Side-chain requirements for a minibinder against a BRCT domain-containing protein

The target is a BRCT domain-containing protein, and the sequence used here may represent a single domain of it.

Target sequence: MATEKFVVYMNAHKEVNAFHITNIVENDVYLIGYCHAYARVLTLRHDRIIQEFDNIEDAKQYALNVPDDKFHLYDSLINSQKRELKKNPPCLSVTFCFSGFKAAAKEEMTQLAIDHNLRVVSDVSSKTDFLVICEKSKTVGPSKLAKAEKHGVKIIYEDAFFYMLETGEILQ

The binder is a helical miniprotein of 75 residues.

Starting sequence: SRERREKVEEALRRGERLLKQAIEEGDPKQRRIILQFLYMFMMRELSLMNDPEDRERAVKIIKKVEELLEELEKQ

Modelled complex:
Amino acid sequence: MATEKFVVYMNAHKEVNAFHITNIVENDVYLIGYCHAYARVLTLRHDRIIQEFDNIEDAKQYALNVPDDKFHLYDSLINSQKRELKKNPPCLSVTFCFSGFKAAAKEEMTQLAIDHNLRVVSDVSSKTDFLVICEKSKTVGPSKLAKAEKHGVKIIYEDAFFYMLETGEILQ
Amino acid sequence: SRERREKVEEALRRGERLLKQAIEEGDPKQRRIILQFLYMFMMRELSLMNDPEDRERAVKIIKKVEELLEELEKQ
């Protein structure tokens, strides 16, 4: 198993970057490794890696000059993945609904959840595991709160959501 | 460093405790939640570990989590 890789990757925001990652861990979906340039662990989907290289300089040059047809291919792939996850969510995925966040924050949290193989839904049901509400928001919907109470859905703030993803600990 | 050593050991003990918690959890919905978060946490922590013995401990946890999630999927 390779202990390092040099990859060109398109993220969920359609940005193409070159990464040098080490201490690689992987499963069928994810390639996970430490990136010294960013001083953090990166979690990459295998199917969003455009190409691998033997060194970081070649990867960087490719990322700067990604052919238009390659860019459109991966852009289309990522859009298709987003649609498929909405239509056919994983059977056992832990499921979140977000309420009371501004659009940019909601999109960021949604993408983070998807990158962790979690499911995000637009409304609360009996299949929802957590309702995440914005601690400082006046706009949390009374209907979603009532549905969460009715279905026994756990209600948490955004700080707990981030803590659970970082540490693996489950908070209520 | 000593601080890094402490963080790695804390992560491993947390992983082992969370695995025990998942095994002892009687509610399959709650067990699934514990296992899913434990899996991604340990995968990320493994990528920060350099010591082979630490990595082996993490891999044992990850493999057991994979087995338990697969068992839940079949139910």

The site on the target centres on a hydrophobic patch that includes Val94, Leu118, Met164 and Ile170. Around it lie the acidic Asp129 and Glu169 and a mixed surface bearing Asn23, Val25, Asn27 and Ile32. The binder meets this site mainly through its second helix.

All structures and effects on binding described here are computed, resting on a structure prediction model's assessment of the interface rather than on measurement. Each design adds a mutation to the template, meaning the best sequence up to that point.

1. With arginine in place of Phe41, in the second helix, predicted binding is weaker. The phenyl ring rests against target Thr167 and Gly168, whereas the mutant cannot be placed reliably. A flexible, charged side chain is probably a poor substitute for a flat ring against this stretch of the target.

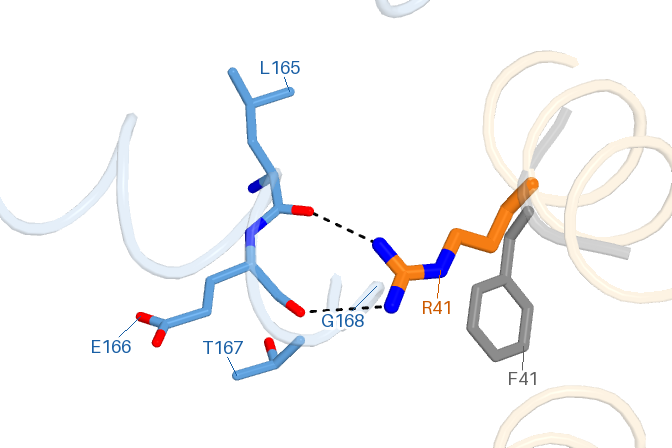
Arginine (orange) in place of Phe41 (gray), with target Leu165 to Gly168 in blue. Each close-up shows one of several predicted models, with close polar atoms joined by dashes; the text goes by what most predictions agree on, which may be fewer bonds.

2. Methionine in place of Arg14, in the first helix, makes predicted binding much weaker. The arginine lies against target Thr167 and forms a salt bridge with Glu169. Methionine offers a long side chain without the charge, which may be why the model finds no dependable arrangement for the complex.

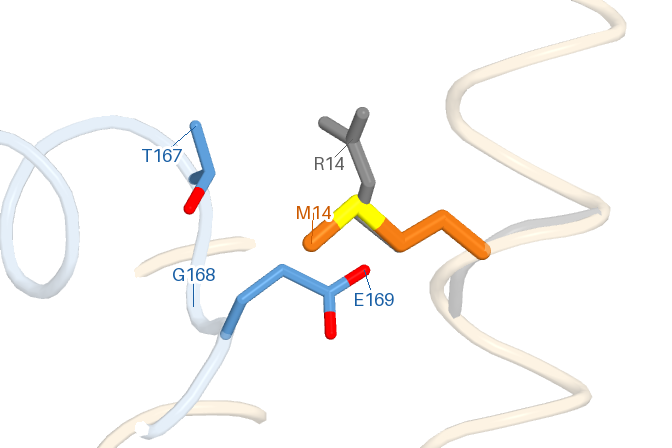
Methionine in place of Arg14, overlaid on the template's pose beside target Thr167, Gly168 and Glu169.

3. Tryptophan in place of Phe37, in the second helix, leaves predicted binding about the same. The indole keeps the phenylalanine's contacts with the hydrophobic patch and adds a hydrogen bond to the backbone of target Gly168. Losses elsewhere, including the bond from binder Gln30 to target Lys154, may offset this gain. The starting sequence remains the template.

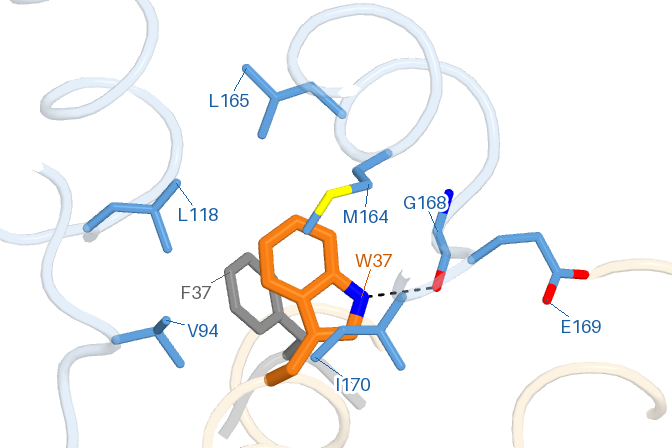
Tryptophan in place of Phe37, among target Val94, Leu118, Met164, Gly168 and Ile170.

4. Serine in place of Met43, in the second helix, gives stronger predicted binding, and this design becomes the template. Methionine spans target Val25, Asn27 and Ile32, of which serine retains only Ile32. However, binder Tyr39 now reaches target Ile32, and binder Met40 reaches target Leu165, suggesting that the smaller residue lets its neighbours settle against the surface.

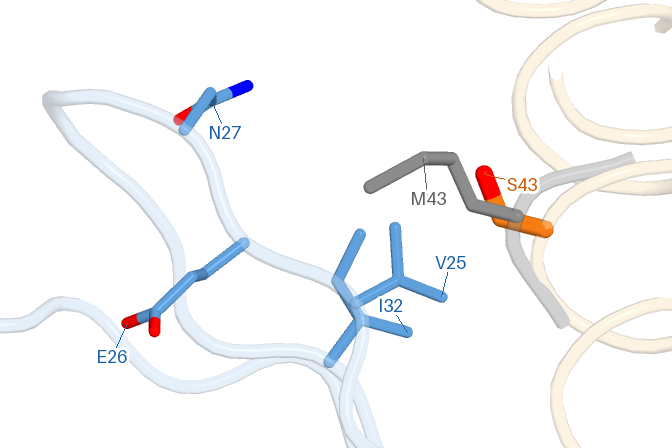
Serine in place of Met43, near target Val25, Asn27 and Ile32.

5. With isoleucine in place of Phe41, predicted binding is much weaker. The ring's contact with target Thr167 and Gly168 gives way to a complex of uncertain geometry. Hydrophobicity alone seems insufficient here, perhaps because a branched side chain cannot reproduce a flat aromatic face.

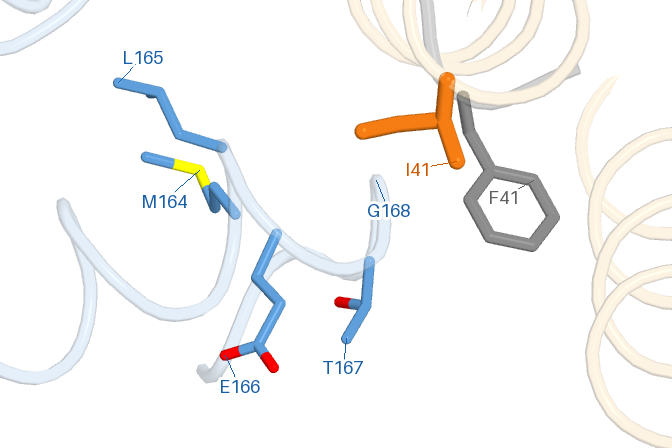
Isoleucine in place of Phe41, beside target Met164 to Gly168.

6. Tyrosine in place of Arg32, in the second helix, makes little difference to predicted binding and is not retained. Arginine forms a salt bridge with target Asp129 and hydrogen bonds to the backbone of Cys91 and Ser93. Tyrosine instead lies along target Leu92, Ser93 and Val94, apparently trading polar contacts for packing of similar worth.

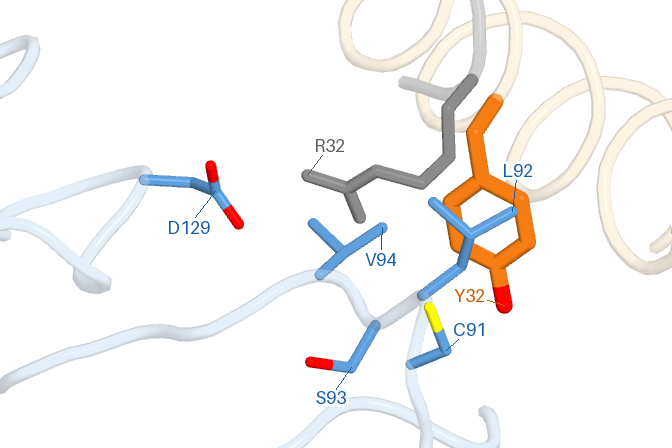
Tyrosine in place of Arg32, with target Cys91 to Val94 and Asp129.

7. Histidine in place of Phe37 yields much weaker predicted binding. Phenylalanine sits among target Val94, Phe96, Met164 and Ile170, while the histidine design has no trustworthy placement. Since tryptophan is tolerated, the likely difficulty is the cost of burying a small, polar ring among nonpolar side chains.

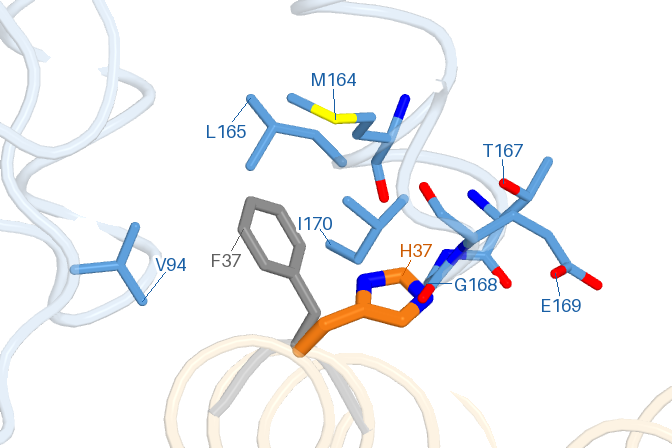
Histidine in place of Phe37, overlaid on the template's pose near target Val94, Met164 and Ile170.

8. For tyrosine in place of Arg14, predicted binding is much weaker. The template pairs its arginine with target Glu169, and the model cannot position the mutant with confidence. Tyrosine can donate a hydrogen bond but, like methionine, is neutral, which points to a need for positive charge.

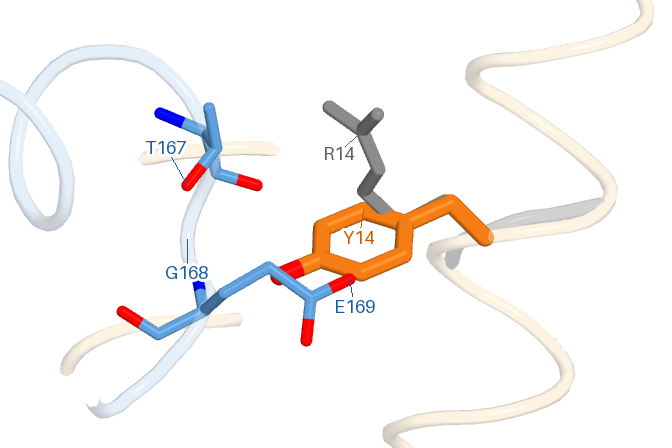
Tyrosine in place of Arg14, overlaid on the template's pose beside target Thr167 to Glu169.

9. Alanine in place of Leu46, late in the second helix, makes predicted binding stronger and joins Ser43 in the template. Leucine presses on target Val25, whereas alanine only grazes it and Asn23. Binder Asn50 and Arg55 gain hydrogen bonds to target Asn23, and binder Leu48 meets target Val41. Although some contacts elsewhere lapse, removing leucine may let this end of the binder fit better.

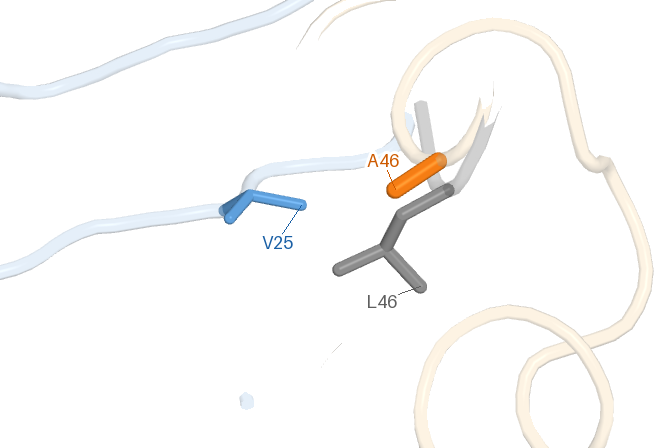
Alanine in place of Leu46, next to target Val25.

10. With leucine in place of Phe37, predicted binding is stronger, and the mutation is carried forward. Leucine keeps contact with target Val94, Met164, Gly168 and Ile170 but no longer reaches Phe96. No new contact explains the gain. Taken with tryptophan and histidine, the result suggests that the patch needs a hydrophobic residue and accommodates leucine's shape more readily than a ring.

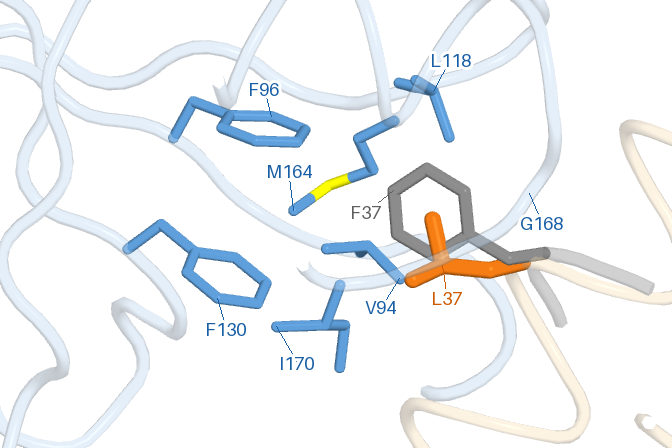
Leucine in place of Phe37, among target Val94, Phe96, Met164 and Ile170.

11. Tyrosine in place of Arg14, now on the template carrying Leu37 and Ala46, again makes predicted binding much weaker. Arginine still bridges to target Glu169 in this template, and with tyrosine the binding mode is uncertain. The gains in the second helix evidently do not make this arginine dispensable.

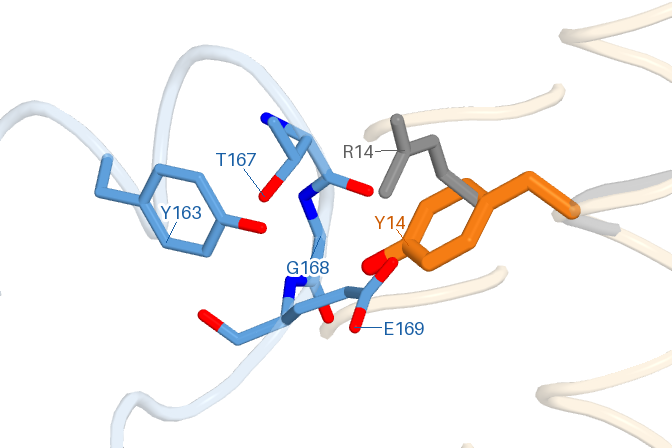
Tyrosine in place of Arg14, overlaid on the template's pose near target Tyr163 and Thr167 to Glu169.

12. Glutamine in place of Arg44, in the second helix, leaves predicted binding essentially unchanged. Both residues lie against target Val41 and His116, but glutamine lacks arginine's hydrogen bonds to His116 and the backbone of Leu165 and Glu166. Those bonds may add little net benefit, as is common for polar groups that water can also satisfy. The template keeps Arg44.

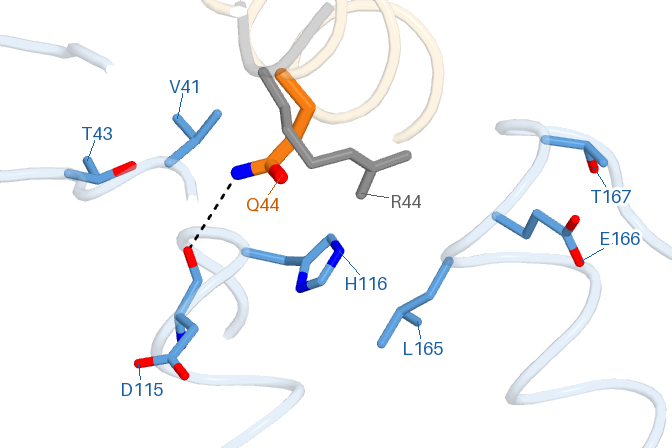
Glutamine in place of Arg44, with target Val41, His116, Leu165 and Glu166.

13. Histidine in place of Glu66, in the third helix, results in weaker predicted binding. Glutamate hydrogen bonds to target Asn27, while histidine merely brushes Asn27 and Leu92. Binder Ser47 and Arg55 also lose hydrogen bonds to target Asn23, so the glutamate may help to steady this whole polar edge.

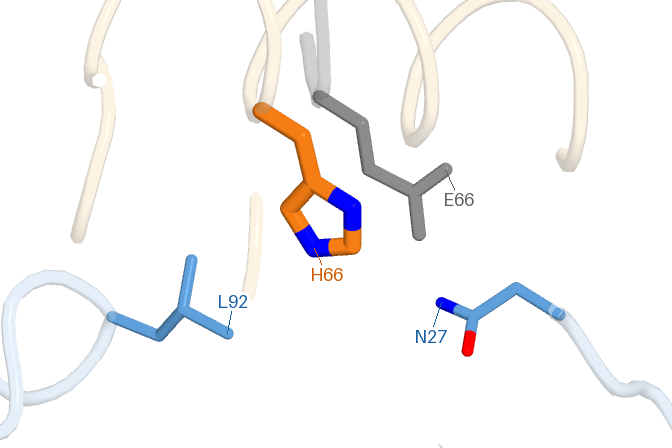
Histidine in place of Glu66, near target Asn27 and Leu92.

14. With serine in place of Met40, in the second helix, predicted binding is much weaker. Methionine extends across target His116, Leu118 and Leu165. Serine hydrogen bonds to His116 but reaches neither leucine, and binder Arg44 loses its bonds to the target backbone. The new polar contacts appear unable to repay the lost hydrophobic packing.

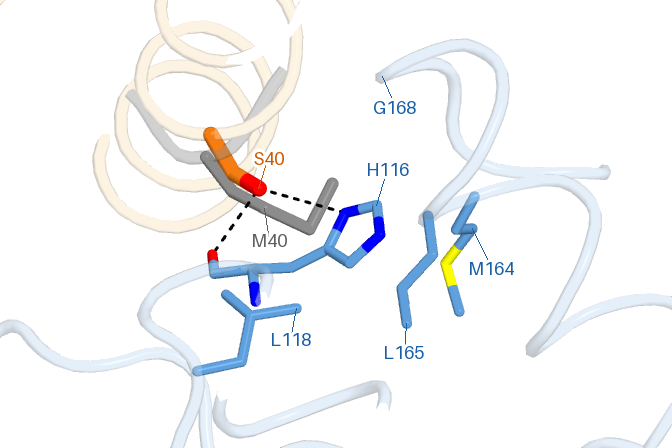
Serine in place of Met40, with target His116, Leu118 and Leu165.

15. Alanine in place of Ser47, near the end of the second helix, has no clear effect on predicted binding. Alanine preserves the packing against target Gly33 and Val41 and the hydrogen bond between the binder's backbone and target Asn23. Only the hydroxyl's bond to the Asn23 backbone disappears, implying that it contributes little. Serine stays in the template.

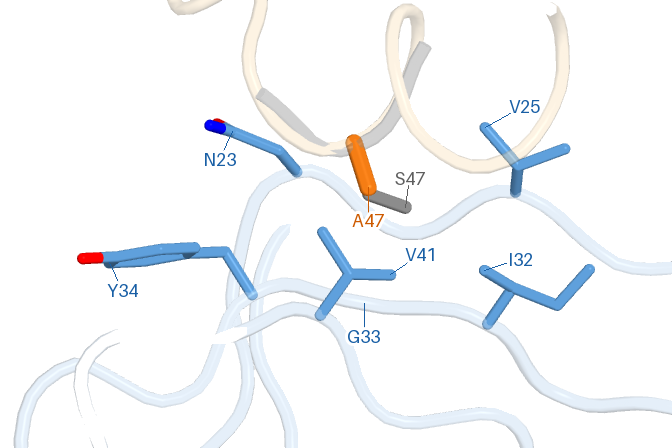
Alanine in place of Ser47, near target Asn23, Gly33 and Val41.

16. Glutamine in place of Phe41 gives weaker predicted binding. It keeps the ring's contact with target Thr167, touches Gly168 and hydrogen bonds to the backbone of Glu166, while binder Arg44 loses its bonds to the target backbone. Because those bonds seem dispensable in design 12, the missing aromatic ring is the likelier cause, consistent with arginine and isoleucine at this position.

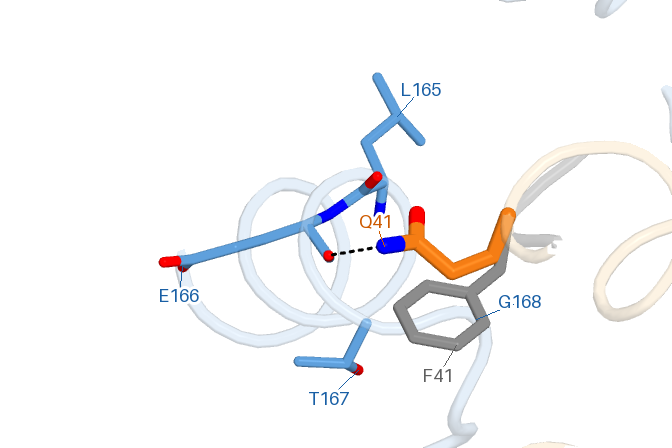
Glutamine in place of Phe41, beside target Leu165 to Gly168.

17. With isoleucine in place of Ala46, predicted binding is about the same, and the template stands. Alanine skims target Asn23 and Val25, whereas isoleucine makes no persistent contact, and binder Ser47 loses some of its own. Since isoleucine is as large as leucine, the earlier gain here may reflect relief from leucine's particular fit against target Val25 more than a need for small size.

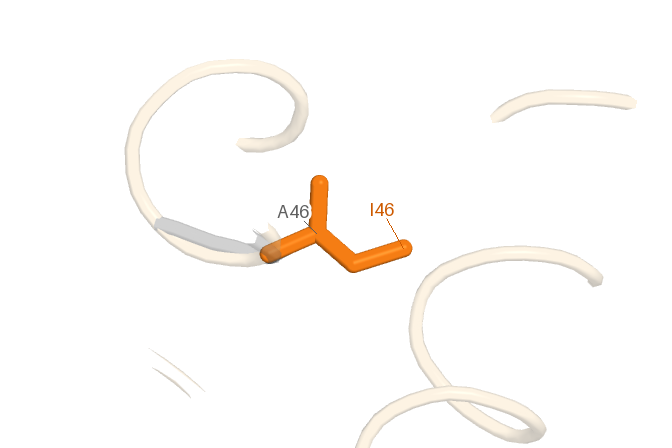
Isoleucine in place of Ala46, with the template overlaid on the new pose and no target residue near enough to draw.

The best sequence overall is design 10, which combines leucine in place of Phe37, serine in place of Met43 and alanine in place of Leu46. Its predicted binding is much stronger than that of the starting sequence, and its interface is modelled with confidence.

Final sequence: SRERREKVEEALRRGERLLKQAIEEGDPKQRRIILQLLYMFMSREASLMNDPEDRERAVKIIKKVEELLEELEKQ

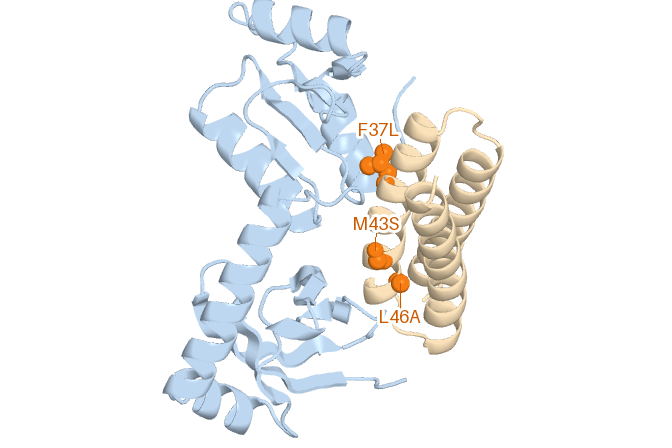
The final complex, with the target pale blue, the binder pale orange, and binder Leu37, Ser43 and Ala46 as orange spheres.

The predictions favor an interface carried by binder positions 14, 37, 40 and 41. Position 14 is best served by arginine opposite target Glu169, with neutral methionine and tyrosine both costly. Position 37 calls for a hydrophobic side chain in the central patch, leucine being the best tried and histidine one to avoid. Position 40 favors the nonpolar reach of methionine over serine, and position 41 favors phenylalanine over the charged, branched and amide alternatives tried.

Along the surface formed by target Asn23, Val25 and Asn27, the predictions prefer glutamate to histidine at binder position 66, serine to methionine at 43, and a residue at 46 that leaves target Val25 largely alone. Binder positions 32, 44 and 47 are more permissive, each tolerating a mutation that gives up polar contacts but still packs against the target. At positions 40 and 41, exchanging a large hydrophobic side chain for a hydrogen-bonding one is predicted to weaken binding.